Client: The target is a bacterial CYTH domain-containing protein: MTNEIERKFLVKEIPAGLMNYPSNEISQGYLAVTDDAEIRIRKKGNKYFETVKSGKGLKRKEIEVEIGEKAFRSLWPRTEGKRVDKTRYEIPYDGLVIELDVYSGPLAGLAVAEVEFVSEEESARFSPPEWLGREVTHDVRYGNKSLALYGKPVD

The starting nanobody, numbered sequentially along its chain, is: EVQLVESGGGLVQPGRSLTLSCAASGFAVSTYLMGWYRQAPGKQRELVAAIVSVWKGYADSVKGRFTISRDNAKNSIYLQMNSLRPEDTALYYCAADVNEGGGPKTYWGQGTQVTVSS

Computed backbone of the complex, before any changes:
Amino acid sequence: MTNEIERKFLVKEIPAGLMNYPSNEISQGYLAVTDDAEIRIRKKGNKYFETVKSGKGLKRKEIEVEIGEKAFRSLWPRTEGKRVDKTRYEIPYDGLVIELDVYSGPLAGLAVAEVEFVSEEESARFSPPEWLGREVTHDVRYGNKSLALYGKPVD
Amino acid sequence: EVQLVESGGGLVQPGRSLTLSCAASGFAVSTYLMGWYRQAPGKQRELVAAIVSVWKGYADSVKGRFTISRDNAKNSIYLQMNSLRPEDTALYYCAADVNEGGGPKTYWGQGTQVTVSS
């Protein structure tokens, strides 16, 4: 059981109580992106991570490890032009957590909410709050890789 | 040093308007989640409005009457309060969630008093 079930939404507005929820600044950059592999590094709050994804479809492997600040700083210049900067807010809703990402820098003006589910049944039962807008779960342009490489989608 | 300084409070008649200002220093208002809270005597502090990036949010009690805005050049946020009611009487605080590398920290201003009375 290694698959994540995730749905993504644009937003109509932010919840008024957003300031009351936990948040972390996230800076993410890509070191390598090919058809069947990607390597990225990420600063989340005061922790640093490296993620390697390889393979395709159901054979895809993902390995994420925590790295030190020194390693992150050494690699970060290599991500130039392939970055996202955002603040992630964790918003409780109906026993779930909605992760609201508010982007900054070149992606400023974009906000995307994500929800992870333990099962397809839980996902199917999800009733989006009114502040969520259009679902973009299957629109690859709203994935972090696409945002980092190609910027905000044009609709 | 992060500082928030509110101004613009006062005594006004019901139905009138008032604009609150919050001047920020030590960070750029364009970068972080900011908002207005209020606290009436004997009540808990409650969120009134919030702004981050282009996105705004309002408490139900003020939707349609209050507008939050930001002026990046003046490094300030504002609360335009229209159609004021006696129940809007409170001490109004500006707040900002500023991340200084150790995680977010909420900073507060000293507050500015708004009194709505005939």

Consultant: Every structure and outcome we discuss is computed rather than measured.

Client: What happens with phenylalanine in place of the binder's Leu33 and glutamine in place of Ser53?

Consultant: Leu33 in CDR1 rests against target Leu18, Met19 and Tyr89, while Ser53 in CDR2 hydrogen-bonds to the backbone of target Gly109. Predicted affinity falls sharply, and no reliable binding pose emerges. Either larger side chain could crowd the interface.

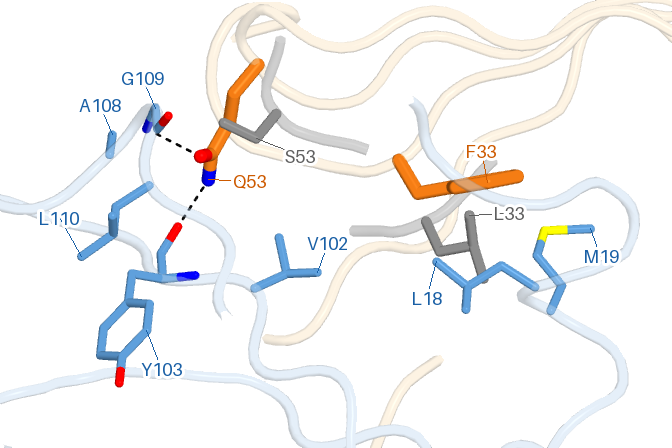
Phenylalanine and glutamine (orange) in place of Leu33 and Ser53 (gray), with target residues (blue) including Leu18, Met19 and Gly109. These views use one predicted model apiece and draw its polar contacts as dashes; the text follows the consensus of the predictions, so the two can differ.

Client: And arginine in place of Ser53, on its own?

Consultant: This again replaces the hydroxyl that bonds to target Gly109. The calculation strongly disfavors it and cannot place the binder with confidence. A long, charged side chain probably fits poorly so near the target's backbone.

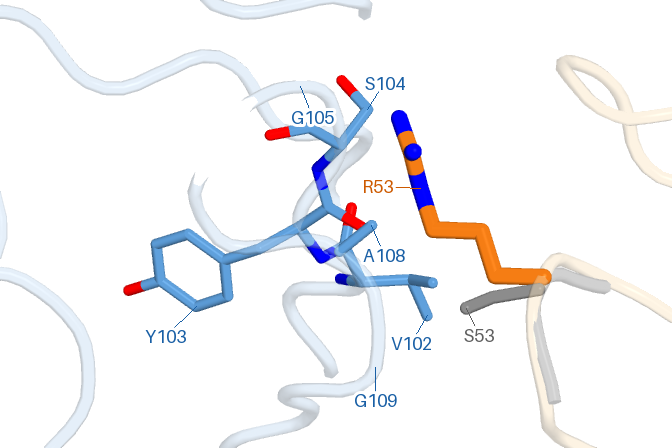
Arginine in place of Ser53, overlaid on the earlier pose near target Val102, Ala108 and Gly109.

Client: What about tyrosine in place of Lys56?

Consultant: This CDR2 residue forms a backbone-to-backbone hydrogen bond with target Ile14. The variant is predicted to bind far more weakly, with no dependable pose. Tyrosine has the same backbone groups, so that contact alone doesn't explain the loss.

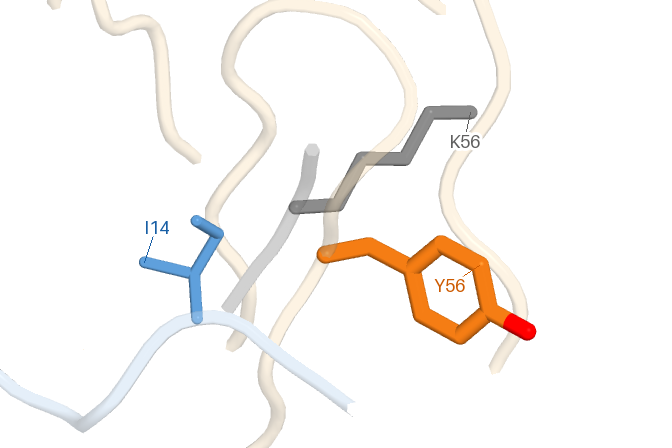
Tyrosine in place of Lys56, beside target Ile14.

Client: How does isoleucine in place of Gly35 fare?

Consultant: Gly35 in CDR1 only grazes target Met19. The variant underperforms badly in silico, and its placement is uncertain. Glycine may leave room for the methionine that a branched side chain would take away.

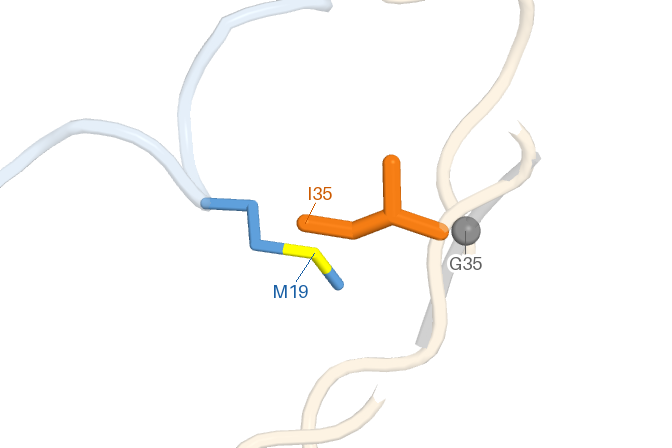
Isoleucine in place of Gly35, overlaid on the earlier pose with target Met19.

Client: And serine in place of Ala95?

Consultant: Ala95, at the base of CDR3, nestles against target Met19. Predicted affinity falls steeply, and no convincing complex forms. The added hydroxyl is probably costly to bury against a nonpolar side chain.

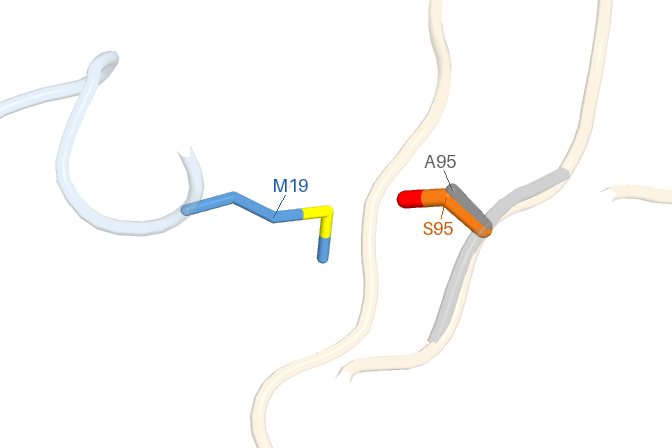
Serine in place of Ala95, overlaid on the earlier pose with target Met19.

Client: What does histidine in place of Tyr32 do?

Consultant: Tyr32 in CDR1 has no consistent contact with the target. The mutation is predicted to boost binding greatly, so this becomes the best design so far and His32 carries forward. Histidine has no steady partner either, so contacts don't explain the gain; an effect on loop shape is one possibility.

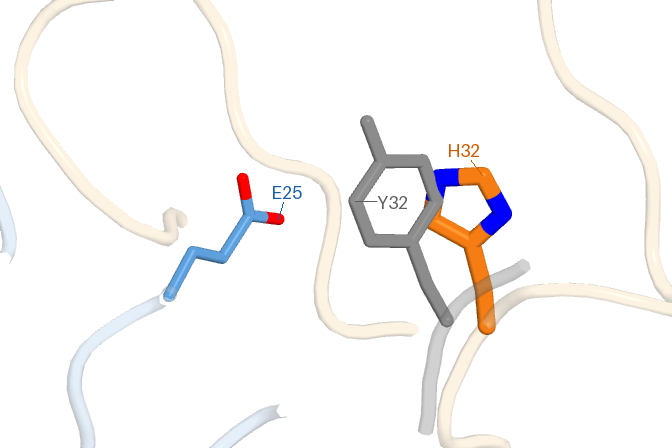
Histidine in place of Tyr32, with target Glu25.

Client: What about asparagine in place of Asp97?

Consultant: Asp97 in CDR3 lies against target Met19. Predicted affinity is essentially unchanged, and aspartate stays. Asparagine keeps the contact, which suggests that size matters more than charge here.

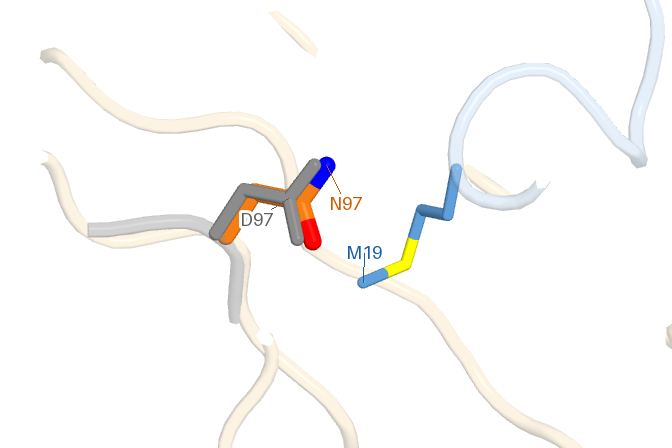
Asparagine in place of Asp97, beside target Met19.

Client: And phenylalanine in place of Leu33, as the only new mutation?

Consultant: Leucine sits among target Leu18, Met19 and Tyr89. The variant is heavily disfavored by the calculation and lacks a trustworthy pose. Although phenylalanine is also hydrophobic, its rigid ring seems too bulky for this space.

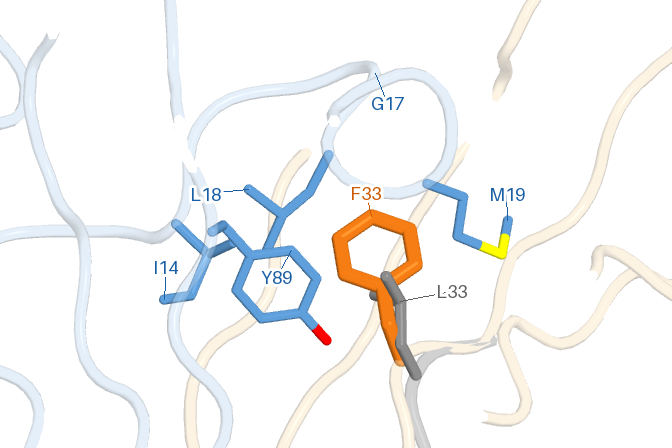
Phenylalanine in place of Leu33, with target residues including Leu18, Met19 and Tyr89.

Client: What about glycine in place of Leu33?

Consultant: That removes the side chain touching those same three target residues. Predicted binding is much weaker. Gly33 scarcely reaches target Met19, while binder Ala50 picks up that residue and Val52 picks up target Leu18 and Tyr89. Binder Leu47, Lys56 and Lys63 lose their respective links to target Ala16, Ile14 and Glu13. The binder apparently shifts around the gap, so leucine seems well sized for the site.

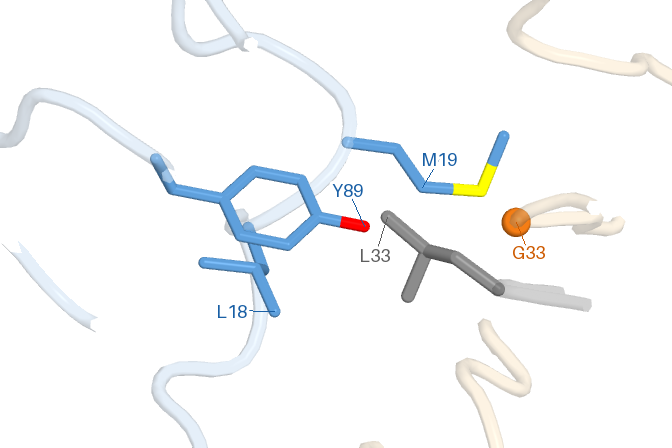
Glycine in place of Leu33, with target Leu18, Met19 and Tyr89.

Client: How does serine in place of Ala96 do?

Consultant: Ala96 in CDR3 just brushes target Met19. The variant underperforms in silico by a wide margin. Serine makes the same faint contact, so the interface offers no clear explanation.

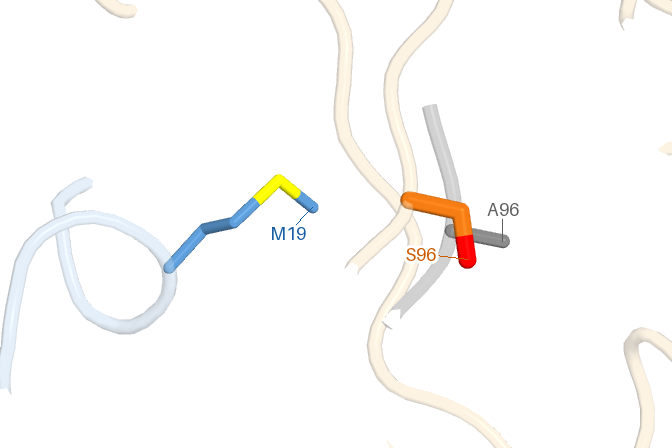
Serine in place of Ala96, near target Met19.

Client: And leucine in place of Ala59, with tryptophan in place of Ala96?

Consultant: Ala59 in CDR2 lightly touches target Ala16, as Ala96 does target Met19. Together the mutations are predicted to diminish binding severely, leaving the pose unresolved. Added bulk may be responsible, but neither can be singled out.

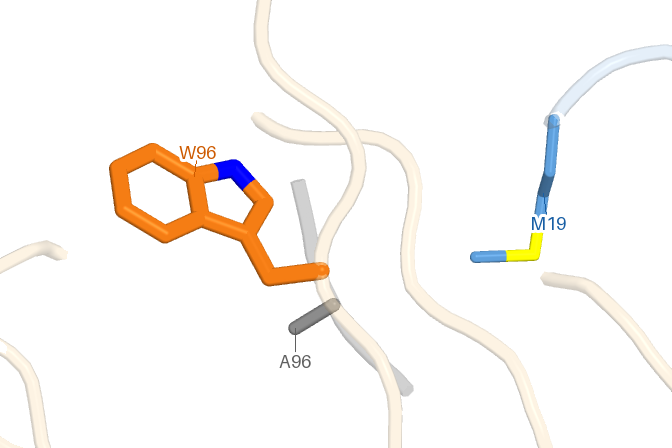
Tryptophan in place of Ala96, near target Met19.

Client: What happens with histidine in place of Gly101?

Consultant: Gly101 in CDR3 makes glancing contact with target Asn46. Predicted affinity falls. Histidine gets no better hold on that residue, though binder Trp55 gains a hydrogen bond to the backbone of target Gly109. The loop may need glycine's flexibility.

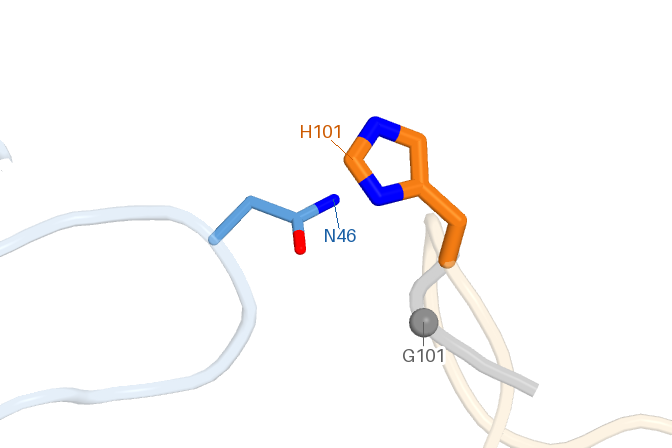
Histidine in place of Gly101, near target Asn46.

Client: And phenylalanine in place of Asn99?

Consultant: Asn99 in CDR3 touches target Glu25 and hydrogen-bonds to it. The variant is predicted to bind more tightly, so Phe99 joins His32 in the best design so far. The hydrogen bond is gone, but the ring lies across target Ser23, Asn24, Glu25 and Thr87. Broader coverage of these strands probably outweighs the lost bond.

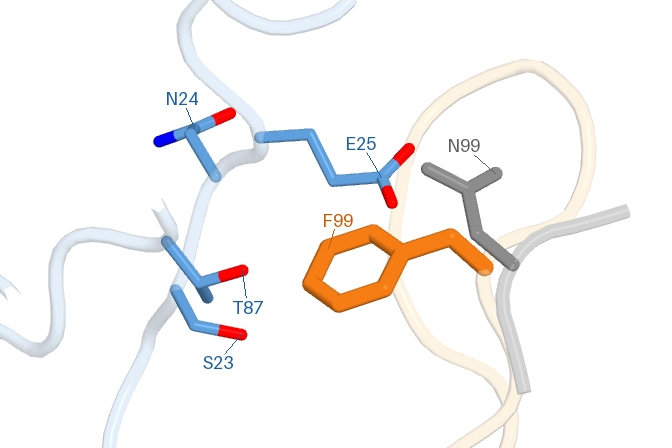
Phenylalanine in place of Asn99, with target Ser23, Asn24, Glu25 and Thr87.

Client: What about tyrosine in place of Met34 and glutamine in place of Trp55?

Consultant: Met34 in CDR1 hardly meets target Met19. Trp55 in CDR2 covers target Val11, Lys12, Ile14 and Ala111 and bonds to the Gly109 backbone. The calculation strongly disfavors the pair and finds no credible pose. Losing the broad indole ring is a plausible cause, but tyrosine could also disturb the nanobody's core.

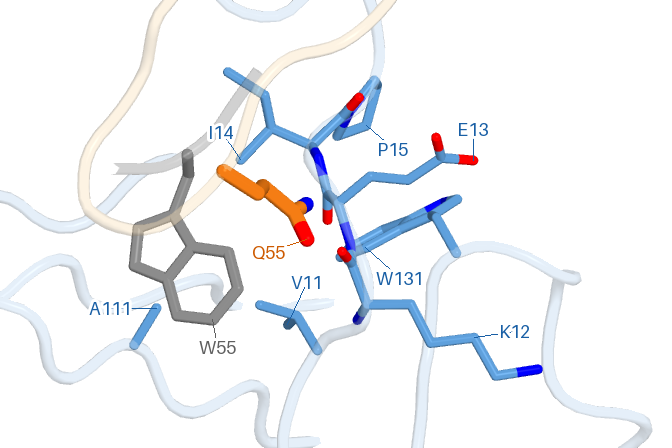
Glutamine in place of Trp55, overlaid on the earlier pose near target Val11, Lys12, Ile14 and Ala111.

Client: And asparagine in place of Asp97, with glutamate in place of Gly103?

Consultant: Both are in CDR3, where Asp97 contacts target Met19 and Gly103 has no regular partner. The variant outperforms the best design so far in silico, and both mutations are kept. Asn97 still meets target Met19, Glu103 skims target Asn46, and the backbone of binder Gly102 gains a hydrogen bond to that asparagine. Since Asn97 alone was neutral earlier, glutamate may help position the loop, though its effect isn't isolated.

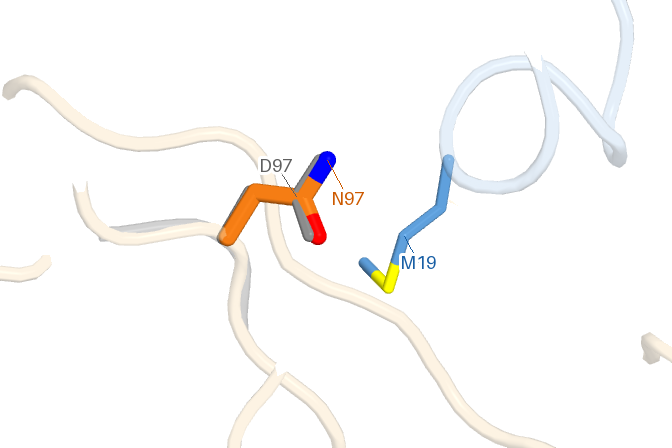
Asparagine in place of Asp97, beside target Met19.

Client: Which design is best overall?

Consultant: The one with His32, Asn97, Phe99 and Glu103, which has a confidently modelled interface and is predicted to bind far more tightly than the start: EVQLVESGGGLVQPGRSLTLSCAASGFAVSTHLMGWYRQAPGKQRELVAAIVSVWKGYADSVKGRFTISRDNAKNSIYLQMNSLRPEDTALYYCAANVFEGGEPKTYWGQGTQVTVSS

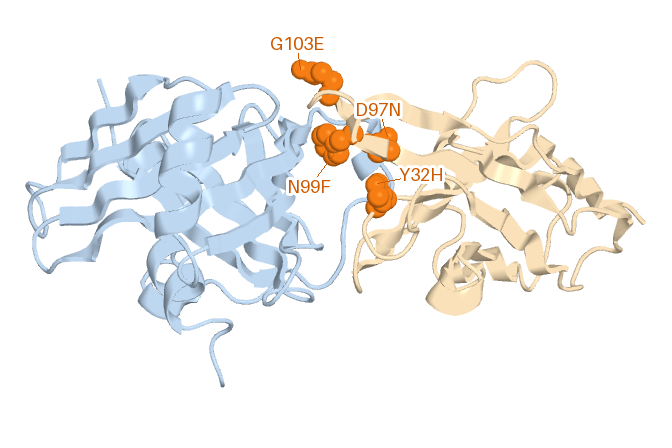
The final complex, with the target pale blue, the binder pale orange and the mutated side chains as orange spheres.

Client: What does this target want from a binder?

Consultant: The predictions favor a snug, largely nonpolar seat for target Met19, built from binder Leu33 and Ala95, with Gly35 and Ala96 nearby and aspartate or asparagine at 97. In CDR2, they favor keeping hydrophobic Val52 and Trp55 against target Ile14, along with Lys56 and its backbone bond. From the framework, Tyr37 hydrogen-bonds to target Asn20 and Lys63 forms a salt bridge with target Glu13.

They also favor an aromatic ring at binder position 99 over the target's strands, glycines at 101 and 102 offering their backbones to target Asn46, and histidine at 32, for reasons the contacts don't reveal. They disfavor a much larger or smaller residue at 33, bulk at 35 or 101, serine at 95 or 96, arginine at 53 and tyrosine at 56.